# Mutating a nanobody against the methyltransferase RsmG

Target sequence: MLEFDFIEETTIPSLPSGMWEGNLPWPVTPRMEAEFQRFYDCVVQGNRRANLTRILEPMDFWEKHLWDSLRGVMPFLCDEMPLSAKPRVVDIGTGGGFPGIPLAIARPDWSLTLLDSTQKKVRFLQAAITRLQLSQVGAIAGRAETLGG

Starting nanobody (VHH): QVQLQESGGGLVQAGGSLRLSCAASGRSFSNYGMGWFRQAPGKEREFVAAITAGIIIIYDADSVKGRFAISRDNAKNTVYLQMNSLKPEDTAVYYCAAARGPRLRRKAEKYAYWGQGTQVTVSS

In silico complex, binder last:
């Protein structure tokens, strides 16, 4: 029996849709919205076994964990980088996968490493990555010092 | 406002590995996006890899993707370039550079501070 066995659960609320405006590095597509909903479903279910986040109300999750994740990379994006560029991202202290998983959904062509020191959270992330079919994302247990040293 | 010094270059056989280091002195290393460039004899300086300050975003040139890895250690004021599976075509002087801000930069003219370079020679 898997520690995190995500199912289709009809009682999980829908995230807001059609509210993505302006200040984002990329347009949000219907595919991305569907994938954000599947991620939210994973977090709601995973949070019952792990302390991933206190923010589960759909509008708050959307704003704090999805919208803010995509906006937070804007100061670091290179205007010289072609749309085809494939950077690697390391999300240190990712917790429930923020901002890393929202970024991976927005840029499936990017490579991401999710780092958290809490092993149960890493097991959640690995299960979520599998459920969401995010083949260019890896999750590892550790601290930033361990990864650099 | 920052001074950069590369080390770790040398002679290595094809297929081998080297780790370059770039020690930074001066203030605010943690606020600079960092990059590695290289210049082979008779060629123009070319981009190798870059890393942001803050959120770690890394971009590698296609010619080195999968073989080279840029990293940084802000506690040691040091940027690294791990070079694996080296080819004779990687022979060049390697330069460390710092941008004026935290952003990822791939064009040499966007970099304000440069090291003196370290020679890497890959024999077949």
């Amino acid at each position: 029996m898997l520690e995190f066995d995500f199912i289709e659960e009809t009682t999980i609320p829908s995230l807001p849709s059609g509210m993505w405006e302006g200040n984002l590095p990329w347009p949000v597509t219907p595919r991305m919205e569907a994938e954000f909903q599947r991620f939210y479903d994973c977090v709601v279910q995973g949070n019952r076994r792990a302390n991933l986040t206190r923010i589960l109300e759909p509008m708050d999750f959307w704003e704090k964990h999805l919208w803010d994740s995509l906006r937070g990379v804007m100061p670091f994006l290179c205007d010289e980088m072609p749309l085809s560029a494939k950077p690697r991202v390391v999300d240190i202290g990712t917790g429930g996968g923020f901002p890393g998983i929202p970024l991976a959904i927005a840029r499936p062509d990017w490579s991401l490493t999710l780092l958290d020191s809490t092993q149960k959270k890493v097991r959640f992330l690995q299960a979520a990555i599998t459920r969401l079919q995010l083949s260019q994302v890896g999750a590892i247990a550790g601290r930033a010092e361990t990864l650099g040293g | 406002q920052v001074q950069l010094q590369e080390s770790g270059g040398g002679l290595v056989q094809a297929g081998g590995s080297l780790r370059l280091s770039c020690a930074a002195s001066g203030r605010s290393f943690s606020n600079y996006g960092m990059g590695w460039f290289r210049q082979a004899p008779g060629k123009e300086r070319e981009f190798v890899a870059a890393i942001t300050a803050g959120i770690i975003i890394i971009y590698d040139a296609d010619s080195v993707k999968g073989r080279f890895a840029i990293s940084r250690d802000n506690a040691k004021n040091t940027v690294y370039l791990q070079m694996n599976s080296l080819k004779p075509e990687d022979t060049a002087v390697y330069y460390c550079a710092a941008a004026r801000g935290p952003r990822l930069r791939r064009k040499a003219e966007k970099y304000a501070y440069w090291g003196q370079g370290t020679q890497v020679t890959v024999s077949s």

The target is the 16S rRNA (guanine(527)-N(7))-methyltransferase RsmG from Geitlerinema sp. P-1104, or possibly one domain of it. The site centres on its helical residues Met74 to Phe76, a loop from Leu77 to Pro87, and a strand from Arg88 to Ile92.

All structures and binding effects here are computed, not measured. Numbering runs sequentially along each chain, without an antibody scheme. Each trial mutates the current lead, initially the starting nanobody, which has no reliable pose on the target.

## Trial 1: K107N

Is binding to the target enhanced by K107N?

Prediction: No, it is essentially unaltered.

Replacing Lys107 with asparagine removes a positive charge from the binder's CDR3. Neither version docks convincingly, so there are no contacts to compare. The starting design stays.

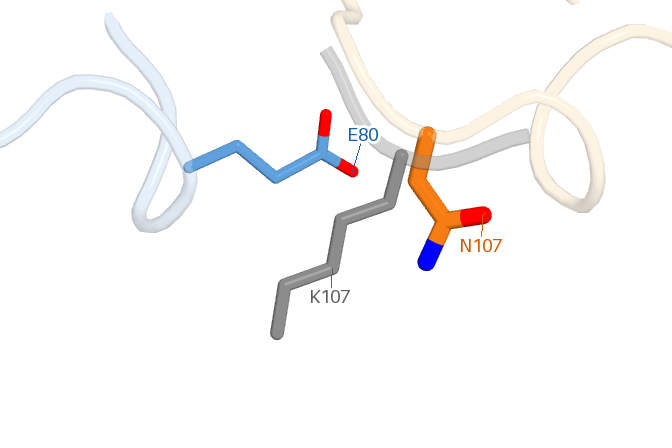
K107N near target Glu80, with the old side chain gray, the new one orange and the target blue. These views use one predicted model apiece and draw its polar contacts as dashes; some don't hold up in repeat predictions, and the text doesn't count them.

## Trial 2: Y59E

How would you describe the impact of Y59E on binding?

Prediction: Negative, most likely.

Aromatic Tyr59 in CDR2 becomes an acidic glutamate. The pose is uncertain before and after, so contacts cannot explain the decline. The mutation is dropped.

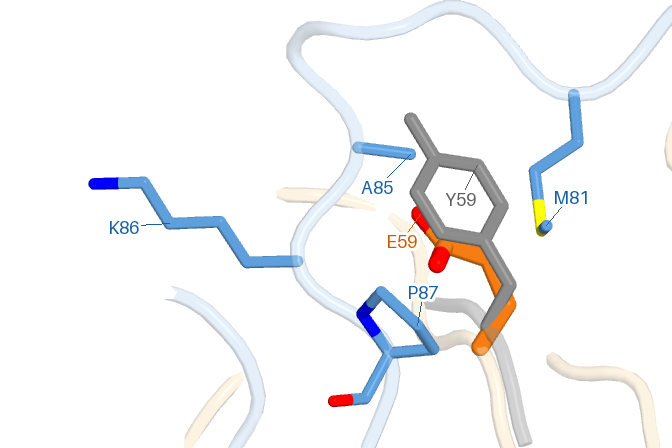
Y59E with target Met81, Ala85, Lys86 and Pro87.

## Trial 3: Y32S

Does Y32S turn this nanobody into a better or a worse binder?

Prediction: A better binder.

A credible pose now emerges, yet Ser32 in CDR1 makes no lasting target contact. The benefit may be indirect, with removal of the bulky ring letting nearby loops settle. Y32S joins the current lead.

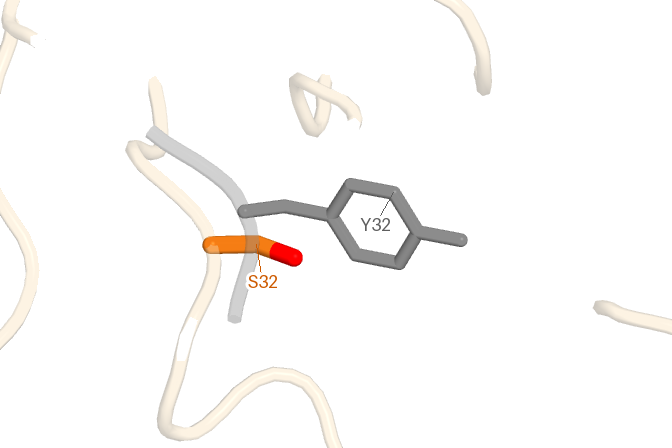
Y32S, with no target residue close enough to draw.

## Trial 4: Y59Q/R103T

Can the Y59Q/R103T variant out-bind the current lead?

Prediction: No, it falls short.

In the current lead, binder Tyr59 rests on target Ala85. Arg103 in CDR3 lies against target Phe76, Leu77 and Cys78 and hydrogen-bonds to the Leu77 backbone. With both side chains smaller, the pose becomes uncertain. Either mutation could be responsible, and neither is kept.

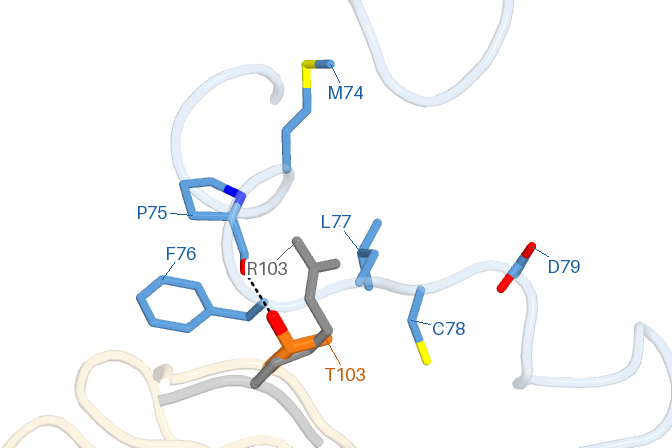
R103T with target residues Met74 through Asp79.

## Trial 5: R106Y

Does the R106Y variant bind more tightly or more loosely than the current lead?

Prediction: Neither; it binds about as well.

Arg106 in CDR3 hydrogen-bonds with target Glu80 and touches Pro82. Tyrosine instead lies across target Glu80, Met81 and Pro82, while binder Lys107 and Lys110 lose their contacts with Glu80. The added packing seems to offset these losses, no more. Arg106 stays.

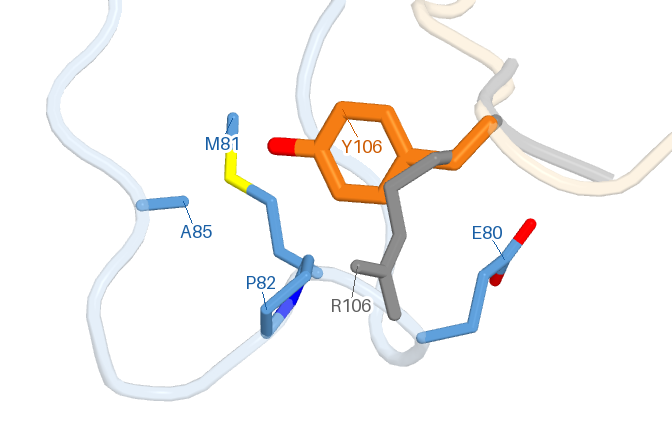
R106Y with target Glu80, Met81, Pro82 and Ala85.

## Trial 6: I57F/L104R

Is binding enhanced by I57F/L104R?

Prediction: No, it is greatly diminished.

Ile57 in CDR2 nestles against target Pro87 and Val89. Leu104 in CDR3 touches target Met81 and shares a backbone hydrogen bond with Phe76. The variant has no dependable pose and is discarded. The ring may crowd the strand, or the charge may suit Met81 poorly; this trial cannot separate the two.

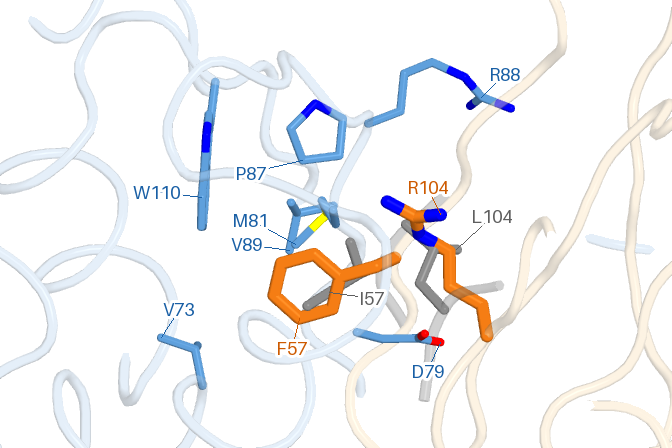
I57F/L104R with target residues including Asp79, Met81, Pro87 and Val89.

## Trial 7: G33A/I56E

What impact does G33A/I56E have on binding?

Prediction: Positive, most likely.

Position 33 in CDR1 makes no persistent target contact as glycine or alanine. In CDR2, Glu56 keeps isoleucine's backbone hydrogen bond to target Val90 and its packing against Ile92, but no longer leans on Val90. Alanine might stiffen its loop, and glutamate might suit a partly exposed position, but neither can be credited alone. Both are carried forward.

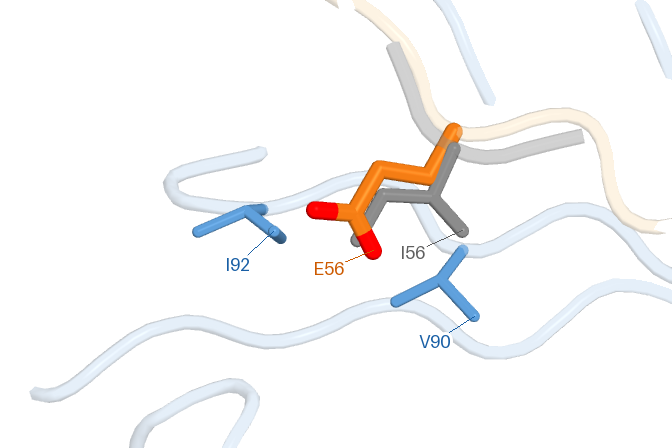
I56E with target Val90 and Ile92.

## Trial 8: I58P

Does I58P make a better or a worse binder?

Prediction: A far worse binder.

Ile58 in CDR2 sits against target Arg88, and their backbones hydrogen-bond as paired strands do. Proline lacks an amide hydrogen and restricts the backbone, so it probably disrupts this pairing. No clear pose survives, and Ile58 stays.

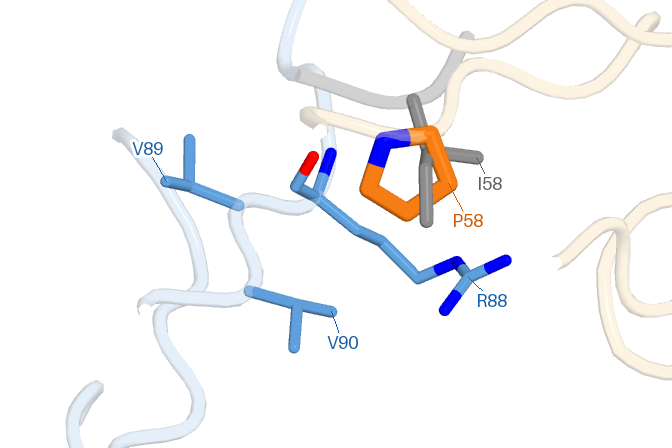
I58P overlaid on the earlier design's pose, with target Arg88, Val89 and Val90.

## Trial 9: E56S

Can the E56S variant out-bind the current lead?

Prediction: No, it falls short.

Binder Ser56 retains the backbone bond to target Val90, but its packing shifts from Ile92 to Val90. Binder Arg103 gains contacts with target Pro75 and Phe76, apparently without making up the difference. Glutamate's reach or charge may therefore matter, and Glu56 is retained.

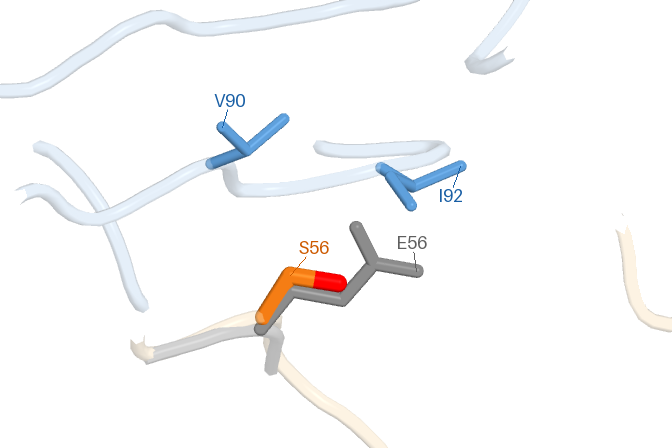
E56S with target Val90 and Ile92.

## Trial 10: Y59A

Would you expect the Y59A variant to bind more tightly or more loosely than the current lead?

Prediction: Much more loosely.

Binder Tyr59 now contacts target Met81 and Ala85. Alanine removes the ring, and the nanobody can no longer be placed reliably. Together with the glutamate and glutamine variants, this suggests that the target loop favors a broad aromatic surface here. Tyr59 stays.

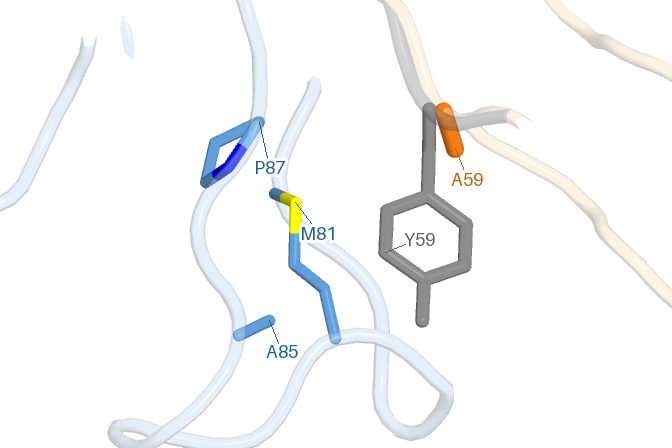
Y59A with target Met81, Ala85 and Pro87.

## Trial 11: I55R

Is binding enhanced by I55R?

Prediction: No, it is sharply diminished.

Ile55 in CDR2 fits against target Phe76 and Val89, a nonpolar patch spanning helix and strand. Burying a long, charged arginine there is probably costly, and the variant lacks a convincing pose. It is set aside.

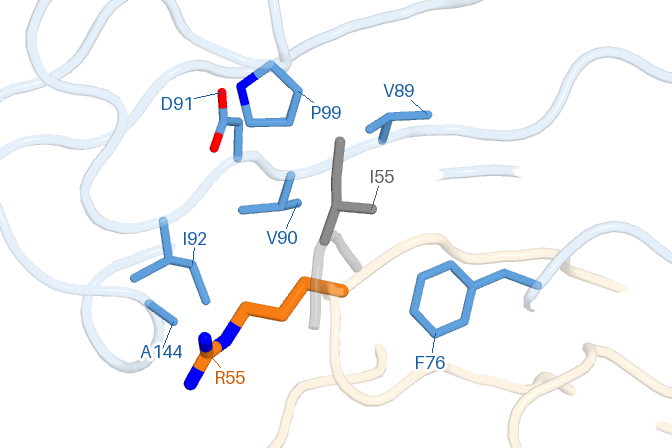
I55R overlaid on the earlier design's pose, with target residues including Phe76, Val89 and Asp91.

## Trial 12: T52R

How would you describe the impact of T52R on binding?

Prediction: Strongly negative, most likely.

Compact Thr52 in CDR2 also meets target Phe76. Arginine likely needs more room than this spot beside the helix offers, and the docking becomes uncertain. Thr52 is kept.

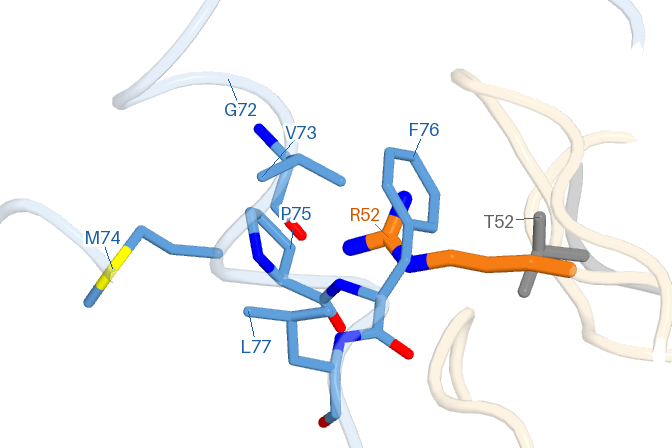
T52R overlaid on the earlier design's pose, with target Gly72 through Leu77.

## Trial 13: I58Y

Does I58Y turn the current lead into a better or a worse binder?

Prediction: A much worse binder.

Unlike proline, tyrosine could preserve the backbone pairing with target Arg88, yet it too leaves no trustworthy pose. Side-chain shape thus seems to matter as well, with beta-branched isoleucine fitting where a large ring does not. The binder keeps Ile58.

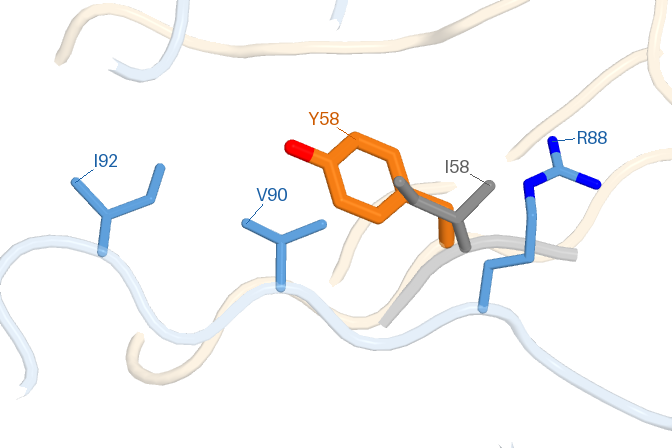
I58Y with target Arg88, Val90 and Ile92.

## Trial 14: R106L

Can the R106L variant out-bind the current lead?

Prediction: Yes, by a wide margin.

In the current lead, binder Arg106 only grazes target Glu80 and Pro82. Leucine settles against Glu80 and Met81, and its backbone hydrogen-bonds to Glu80. Tyrosine also packed here in an earlier lead, without that bond or any gain, so a medium-sized aliphatic group may best combine packing with backbone bonding. R106L is adopted.

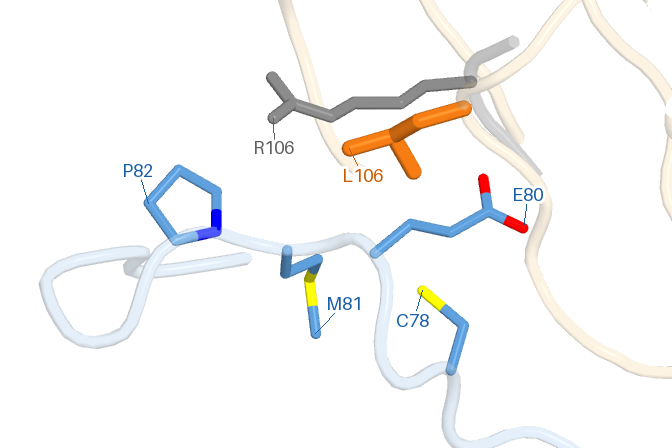
R106L with target Cys78, Glu80, Met81 and Pro82.

## Trial 15: L104N

Does the L104N variant bind more tightly or more loosely than the current lead?

Prediction: More tightly.

Binder Asn104 keeps the backbone bond to target Phe76 and the contact with Cys78, but gives up Met81. Its neighbours adjust: Arg105 gains a salt bridge to target Asp79, Leu106 trades packing against Glu80 for Cys78, and Arg103 stops leaning on target Leu77 and Cys78. The gain may come from this CDR3 rearrangement. L104N is carried forward.

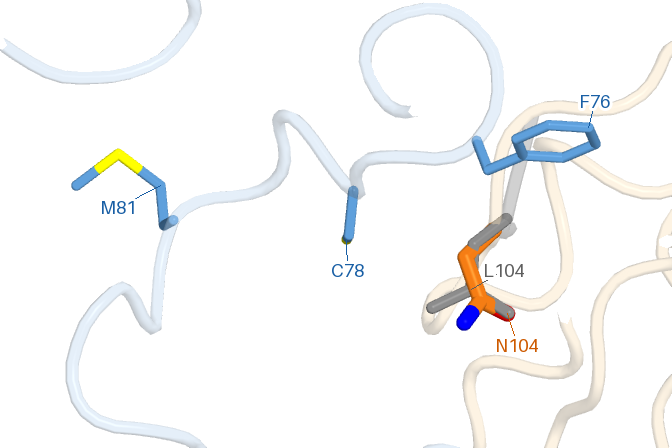
L104N with target Phe76, Cys78 and Met81.

## Trial 16: L106G

Is binding enhanced by L106G?

Prediction: No, it is greatly diminished.

Binder Leu106 presses against target Cys78 while its backbone bonds to Glu80. Glycine removes the side chain and adds flexibility, either of which could explain why the pose is no longer well defined. Leu106 stays.

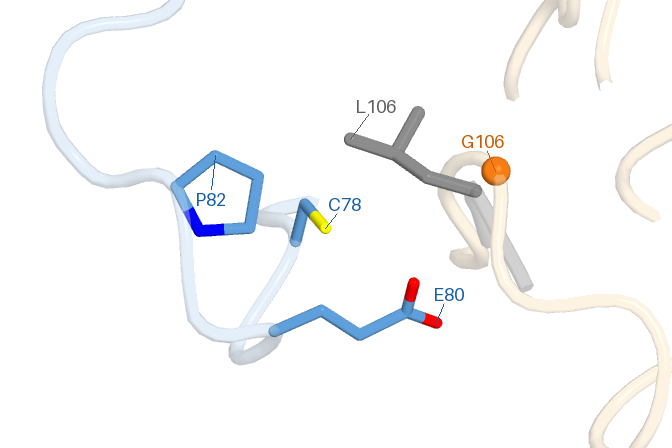
L106G overlaid on the earlier design's pose, with target Cys78, Glu80 and Pro82.

## The resulting design: Y32S/G33A/I56E/L104N/R106L

The best design is the lead from trial 15. It is predicted to bind far better than the start, with a confidently modelled interface.

Final sequence: QVQLQESGGGLVQAGGSLRLSCAASGRSFSNSAMGWFRQAPGKEREFVAAITAGIEIIYDADSVKGRFAISRDNAKNTVYLQMNSLKPEDTAVYYCAAARGPRNRLKAEKYAYWGQGTQVTVSS

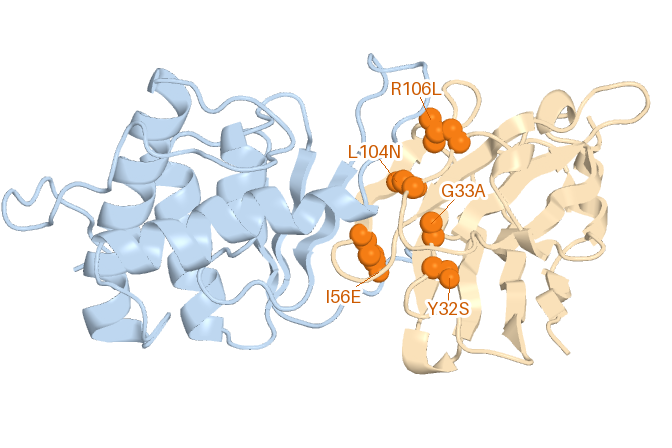
The whole final complex, with the target pale blue, the binder pale orange and side chains that differ from the start as orange spheres.

## What this target wants from a binder

The predictions favor a CDR2 that pairs with the target strand, through backbone bonds from binder Glu56 to target Val90 and from binder Ile58 to target Arg88. Around this pairing, they favor compact Thr52 and nonpolar Ile55 against target Phe76, aliphatic Ile57 against target Pro87 and Val89, and aromatic Tyr59 against the target loop. Glutamate is preferred to serine at binder position 56. In the framework, Asp60 forms a salt bridge with target Arg88 and Tyr80 touches target Leu147, though neither is tested.

In CDR3, the favored design has Pro102, Arg103 and Asn104 holding target Pro75 and Phe76 through packing and backbone bonds. Binder Arg103 and Arg105 supply positive charge to the target's acidic Asp79 and Glu80 region, and the backbones of Leu106 and Lys107 bond to Glu80. Position 106 does best with a medium-sized hydrophobic side chain, and position 104 prefers asparagine to leucine. Away from the contacts, small Ser32 is favored, while Ala33 is never tested alone.

The predictions argue against arginine at binder positions 52 and 55, proline or tyrosine at 58, losing the ring at 59, and glycine at 106.